Sequence edits in a minibinder for ATP synthase subunit delta

The target is ATP synthase subunit delta from Alphaproteobacteria.

Target sequence: MTDNVSLVSGVALRYASALLDLAEDEGLTADVERDLTAFEGMLAESGDLVRLVKSPAFSAEEQLAALTALLDKSGISGLAANFVKLAARNRRLFVLPDMIKAFRAQLAEKRGEATAEVVSAKALSDEHVAALKEALSASTGKSVNIAAKVDPALIGGLVVKVGSRMIDTSLRTKLNSLKFAMKEVG

Starting binder: SKKKKYYFRIEIVMPDENGEEVKLIGDFEVDVKDEDELQEIMVREAVYMIKNFDKLKEEIEKLLQ

Predicted structure:
């Protein structure tokens, strides 16, 4: 799926990290996530908002004034609103969509989410899957999602493999570049 | 009902603190009456190996010194 590949800039990462640290310190991560999701929804449905955020024709003062009014009317306040306003003050508003994406990626990583592949000769019951999930979560300290597979060629037994498959677009781009360079060297 | 002898292997693969894969393998022989009982025992042993992964890894590493 080529539409899942994107680049995350260093500015977006720094802003997202600062927001996540502050949100965690204040116990506001869920609130910030909700409010930024709402703001993303407005971006998706309003060409005028996209122009306000992306266009170089607006001054930082104009962007800040318009965003303050919009946030007030939308009921978005607190840390998420301050974050949007800070990006405007610092002339970084055009990076905001990437900042939100980076925030979500960093929050998912901090939530300790992992995937485990479980392969068995016969389908596991829901109760067996739940027992494996509970054990893996306790052992790894992460929220584990199980991808169960049946392979009749696995005559008797069970294979459990834990891996973190976080979708990080910067890392995905680096890996593709490395694969290309290794092919040309070999 | 008559029990039958079954053999099975459990492989648990988890990354260590450095991100390297560590594979823990258990080989088992059990006398069970049917495949439902076999699967129950297999999952129980897998849960044990998962919950004790670090302890079992350390014990094996000591034997290899």
């Amino acid at each position: 799926m080529t539409d899942n590949v994107s680049l995350v800039s260093g500015v977006a990462l720094r802003y997202a990290s600062a927001l996540l640290d502050l949100a965690e310190d204040e116990g506001l991560t869920a609130d910030v996530e909700r409010d930024l999701t709402a703001f993303e929804g407005m971006l998706a449905e309003s060409g005028d908002l996209v122009r306000l955020v992306k266009s170089p024709a607006f001054s930082a003062e104009e962007q800040l004034a318009a965003l303050t009014a919009l946030l007030d009317k939308s009921g978005i306040s607190g840390l998420a609103a301050n974050f949007v306003k800070l990006a405007a003050r610092n002339r970084r508003l055009f990076v905001l969509p990437d900042m939100i994406k980076a925030f979500r990626a960093q929050l998912a990583e901090k939530r300790g989410e992992a995937t485990a592949e479980v392969v068995s000769a016969k389908a596991l019951s829901d109760e067996h899957v739940a027992a494996l999930k509970e054990a893996l979560s306790a052992s790894t300290g992460k929220s584990v999602n199980i991808a169960a597979k049946v392979d009749p060629a696995l005559i008797g037994g069970l294979v459990v493999k834990v891996g973190s498959r976080m979708i990080d677009t910067s890392l995905r781009t680096k890996l593709n570049s490395l694969k290309f360079a290794m092919k040309e060297v070999g | 009902s008559k029990k039958k002898k079954y053999y099975f292997r459990i492989e648990i693969v988890m990354p260590d603190e450095n991100g390297e894969e560590v594979k823990l393998i258990g080989d088992f022989e059990v006398d069970v009456k049917d495949e439902d009982e076999l699967q129950e025992i297999m999952v129980r042993e897998a849960v044990y190996m998962i919950k004790n992964f670090d302890k079992l890894k350390e014990e094996i590493e000591k034997l290899l010194q």

All structures and outcomes below are a model's predictions, plausible but untested by experiment.

Trial 1 applies E21D/Q39F/V43Y to the starting binder. Glu21, on its second strand, forms a salt bridge with the target's Lys161. On its helix, Gln39 hydrogen-bonds to the target backbone at Lys122 and Ala123, and Val43 rests on target His128. The variant scores below the start. The pose shifts, Asp21 pairs with the backbone of target Asn176, and Tyr43 reaches target Leu124 and Leu158. Phe39 meets Lys122 but cannot supply glutamine's hydrogen bonds, one possible cost.

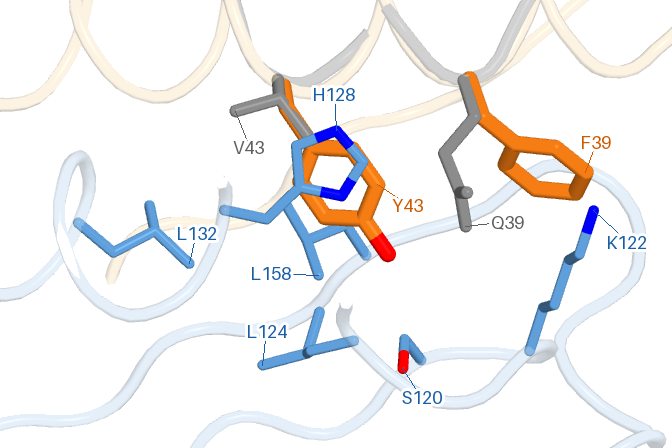
V43Y and Q39F near target Lys122, Leu124 and His128, with the old binder overlaid on the new pose, old side chains gray, new ones orange and target residues blue. Only one of the repeated predictions is pictured each time, with dashes for its possible hydrogen bonds; a bond that most other predictions lack is treated as absent in the text.

Trial 2 makes A46R in the helix, where alanine grazes the target's Leu132 and Leu158. Predicted affinity falls sharply. No reliable pose emerges, probably because a long, charged side chain fits poorly against these leucines.

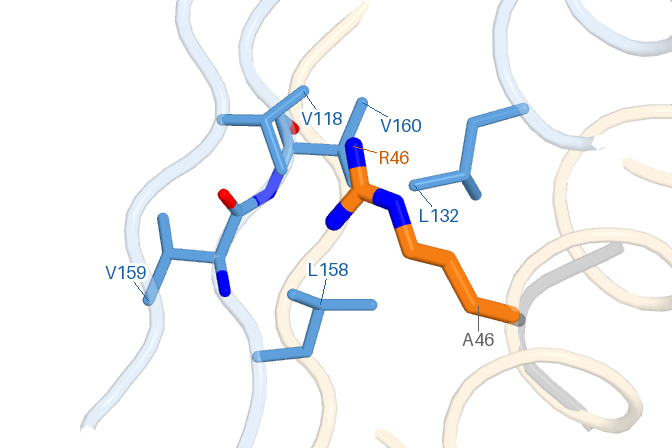
A46R overlaid on the earlier pose, near target Leu132, Leu158 and Val160.

Trial 3 combines F8Y/P15L/F53W. On the first strand, Phe8 brushes target Gly156 and Gly157, and Pro15 lies against target Val162; helical Phe53 skims target Ser139. The calculation strongly disfavors the set. The binder cannot be placed confidently, so crowding by the larger side chains remains conjecture.

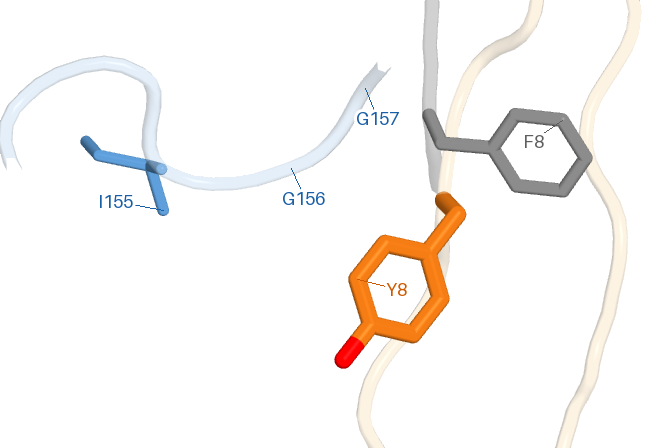
F8Y overlaid on the earlier pose, near target Ile155, Gly156 and Gly157.

Trial 4 tests R9H/I50Y. First-strand Arg9 pairs through its backbone with target Leu158, while helical Ile50 contacts target Ala135, Leu136 and Ser139. The pair is expected to hurt greatly. There is no dependable pose; tyrosine may be too bulky against the target helix, but its effect is not isolated.

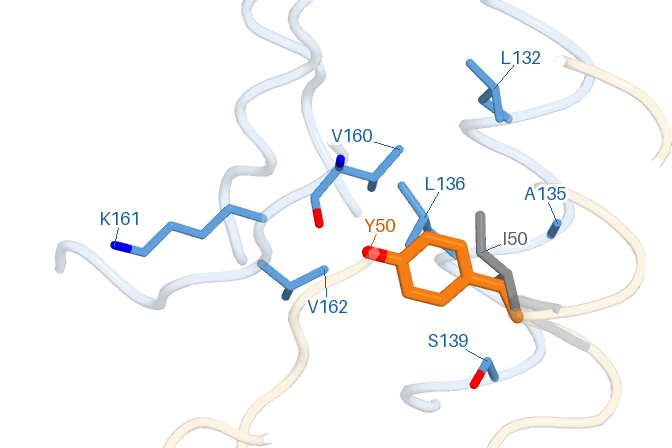
I50Y overlaid on the earlier pose, near target Ala135, Leu136 and Ser139.

Trial 5 introduces M14F/M42K. First-strand Met14 touches target Val162, and helical Met42 covers target Gly157 and Leu158. Predicted affinity falls. In a shifted pose, Phe14 adds contacts with target Leu136, Ser139 and Thr140, but Lys42 leaves Leu158 to hydrogen-bond with the backbone of target Gly156. Losing that nonpolar cover may outweigh the ring's gains.

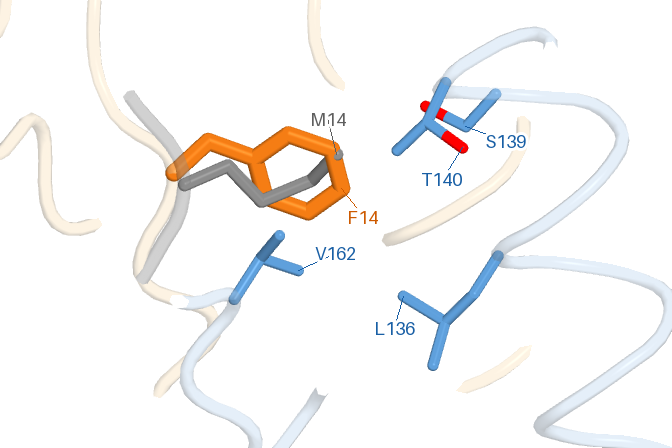
M14F with target Leu136, Ser139, Thr140 and Val162.

Trial 6 makes E21M alone, removing the charge that pairs with target Lys161. The edit is favored by the calculation, and the variant becomes the incumbent, the design on which further edits are made. The pose shifts: binder Met21 and Lys23 form backbone hydrogen bonds with target Asn176, and binder Val22 meets target Leu178. Giving up the salt bridge may let the second strand pair more extensively with the target.

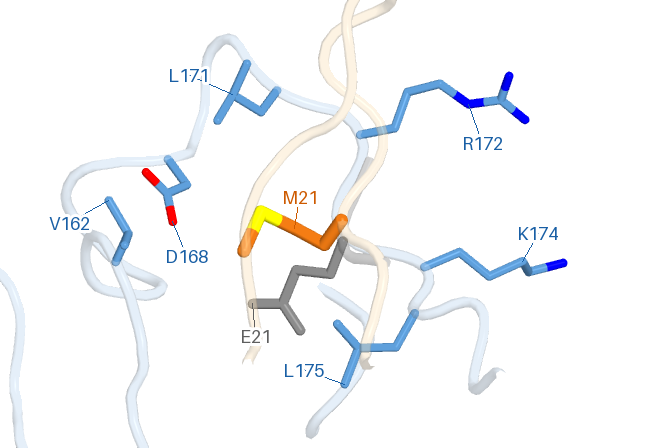
E21M near target Val162, Leu171 and Lys174, with the old binder overlaid on the new pose.

Trial 7 applies M21E/D27E to the second strand. Met21 pairs with target Asn176, while Asp27 forms a salt bridge with target Lys179 and backbone bonds with target Lys183. The variant scores below the incumbent. Glu21 regains Lys161 and Glu27 keeps Lys179, but both lose their backbone pairing, which appears to matter more here than salt bridges.

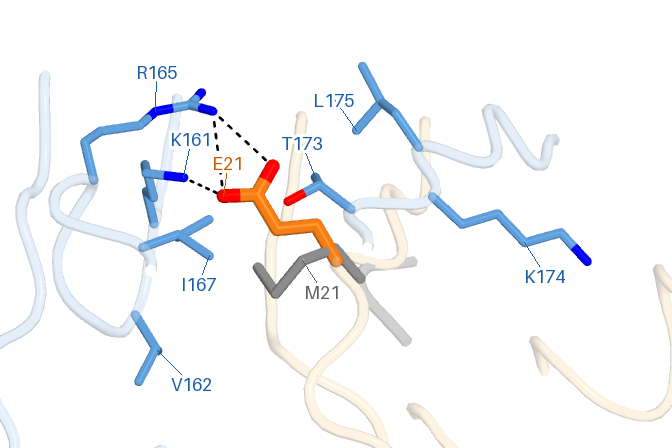
M21E with target Lys161, Thr173 and Lys174.

Trial 8 makes D27M, replacing the aspartate that engages target Lys179 and Lys183. Predicted affinity is essentially unchanged, and the edit is not kept. Met27 only grazes target Phe180, and binder Met21 loses its bond to Asn176. The salt bridge seems dispensable, though the contacts do not explain why these losses cost so little.

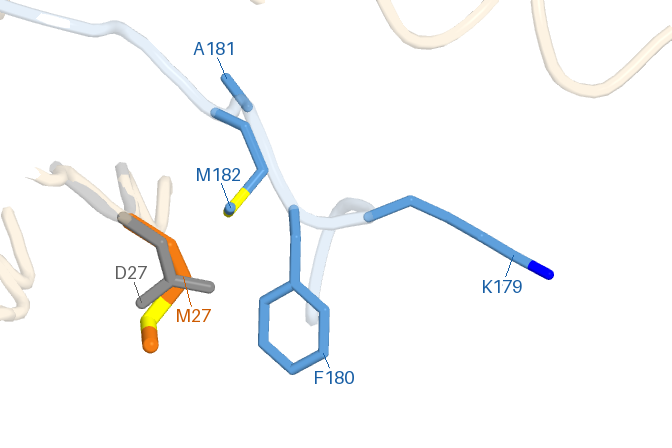
D27M with target Lys179, Phe180 and Met182.

Trial 9 tests E45Q/A46L in the helix. Glu45 forms a salt bridge with target Lys183 and touches target Val185; Ala46 lies lightly against the target leucines. The pair is expected to hurt. Leu46 reaches target Leu132, Leu158 and Val160, but Gln45 has no stable partner and binder Ile12 loses Val160. The lost charge or crowding by leucine could be responsible.

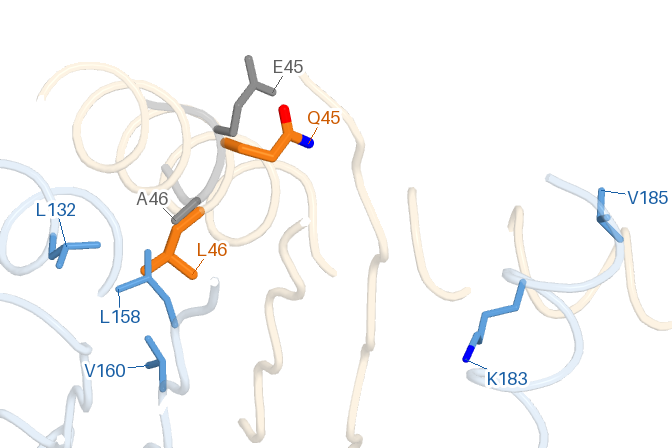
A46L and E45Q with target Leu132, Leu158, Val160, Lys183 and Val185.

Trial 10 makes F28Y on the second strand, where phenylalanine lies against target Phe180, Lys183 and Val185. The calculation disfavors it. Tyr28 touches target Met182 instead, and binder Val22 and Lys23 lose contacts, suggesting that the added hydroxyl unsettles the strand.

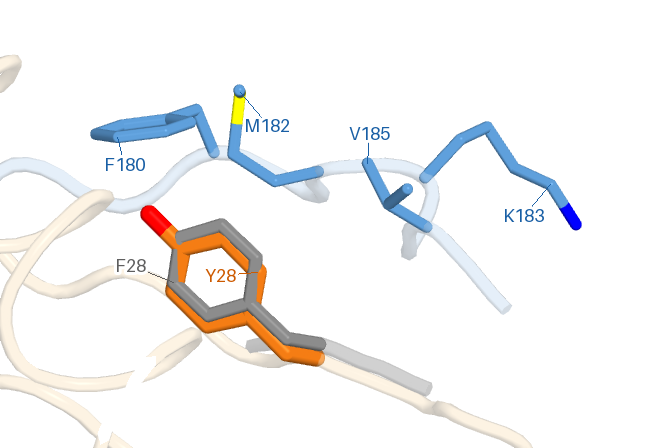
F28Y with target Phe180, Met182, Lys183 and Val185.

Trial 11 combines I25V/A46Y/M49F. Second-strand Ile25 pairs with the backbone of target Leu178 and Phe180. In the helix, Ala46 sits near target Leu132 and Leu158, and Met49 contacts Phe180. Predicted affinity falls steeply. No credible pose results. Although no edit is isolated, every enlargement of Ala46 has scored lower, hinting at limited room.

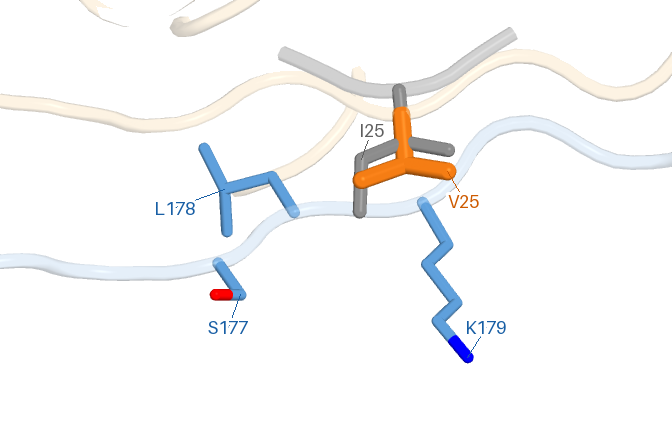
I25V with target Ser177, Leu178 and Lys179.

Trial 12 introduces D27L/I50L. Asp27 engages target Lys179 and Lys183, and Ile50 contacts target Ala135, Leu136 and Ser139. The variant scores far below the incumbent. Leu50 keeps the same partners, whereas Leu27 pairs with the backbone of target Phe180 and Met182. Binder Ile12 and Glu45 lose packing contacts, but these changes do not readily explain so large a drop.

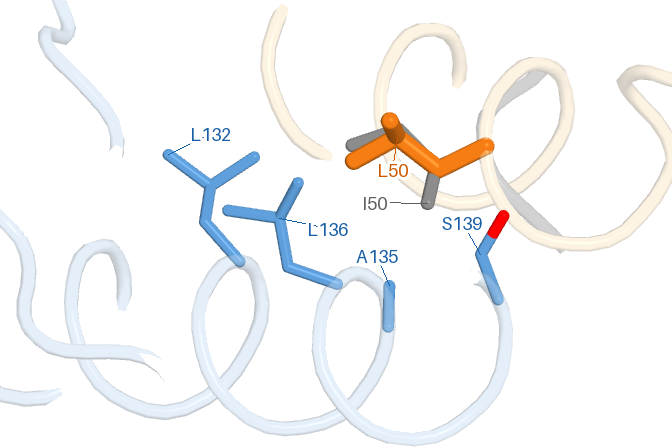
I50L with target Leu132, Ala135, Leu136 and Ser139.

Trial 13 applies R9E/G26A. Arg9 pairs with target Leu158 but sits near target Lys179, another positive charge; second-strand Gly26 brushes target Phe180. Predicted affinity rises, and both edits enter the incumbent. Glu9 forms a salt bridge with target Arg172 and adds backbone pairing with target Gly156, while Ala26 grazes target Thr173. The pose shifts, with the second strand now running along target Asp168 to Leu175. Exchanging repulsion for attraction plausibly contributes, though alanine's share is unknown.

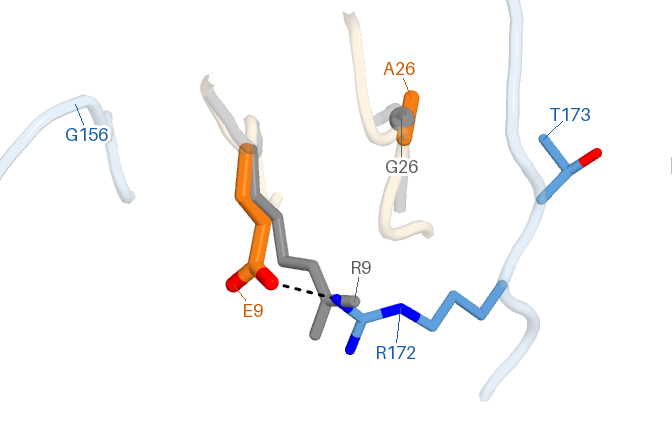
R9E and G26A near target Gly156, Arg172 and Thr173, with the old binder overlaid on the new pose.

Trial 14 tests L24F/I25D on the second strand. Leu24 contacts target Leu171; Ile25 pairs with the backbone of Leu171 and Thr173 and leans on target Arg172. The edits are expected to hurt badly. Phe24 moves to target Thr173 and Leu175, and Asp25 keeps isoleucine's partners without forming a salt bridge. Binder Met21 and Asp27 lose backbone bonds, perhaps because aspartate suits a strand poorly or the ring displaces it.

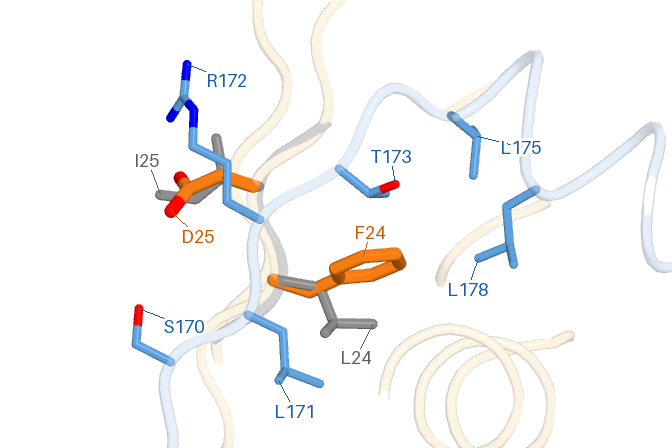
I25D and L24F with target Leu171, Arg172, Thr173 and Leu175.

Trial 15 combines F28A/Y48W/E59R. Second-strand Phe28 touches target Leu175. In the helix, Tyr48 rests on target Lys179, and Glu59 has no lasting target contact. The variant scores above the incumbent and replaces it. Ala28 still meets Leu175, Trp48 spreads across target Leu178, Lys179 and Met182, and Arg59 hydrogen-bonds to the backbone of target Ala181 and touches target Val185. Broader coverage of this target helix is a likely reason, though the edits cannot be credited separately.

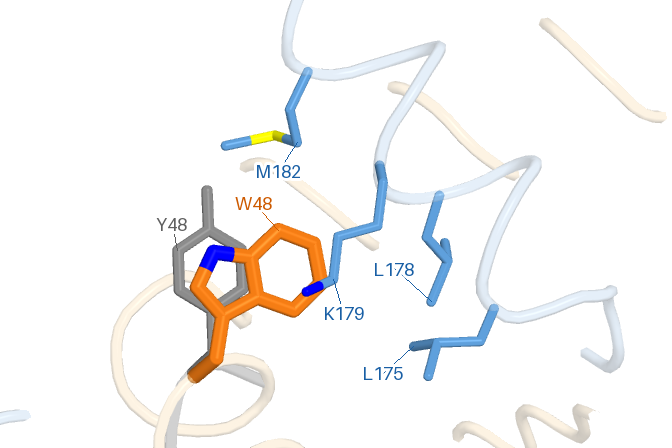
Y48W with target Leu175, Leu178, Lys179 and Met182.

This variant is the best overall. It carries R9E/E21M/G26A/F28A/Y48W/E59R, has a confidently modelled interface and scores far above the start.

Final binder: SKKKKYYFEIEIVMPDENGEMVKLIADAEVDVKDEDELQEIMVREAVWMIKNFDKLKERIEKLLQ

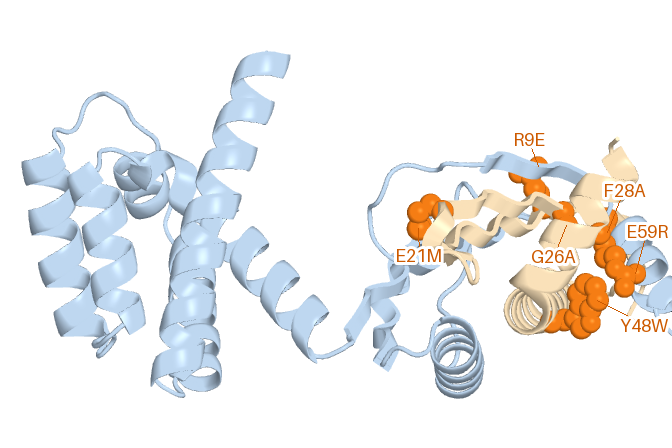
The final complex, with the target pale blue, the binder pale orange and side chains that differ from the start as orange spheres.

The predictions favor a binder that pairs its backbone with two target stretches: binder positions 9, 11 and 13 with Gly156 to Val162, and positions 21, 23, 25 and 27 with Asp168 to Leu175. Along these strands, the preferred design has an acid at 9 facing target Arg172, methionine rather than glutamate at 21, aliphatic residues at 24 and 25, and alanines at 26 and 28.

On the binder helix, it keeps Gln39 for hydrogen bonds to the target backbone, and nonpolar Met42, Val43, Val47 and Ile50 against target Leu158 and the helix from His128 to Ser139. Acidic Glu45, aromatic Trp48 and long, polar Arg59 engage the target from Leu175 to Val185. The calculations argue against enlarging Ala46, above all to arginine, and against tyrosine at 28 in the pose tested. Less certainly, because they were tried only in combinations, replacing Ile50 or placing a charge at 25 or 42 is also disfavored.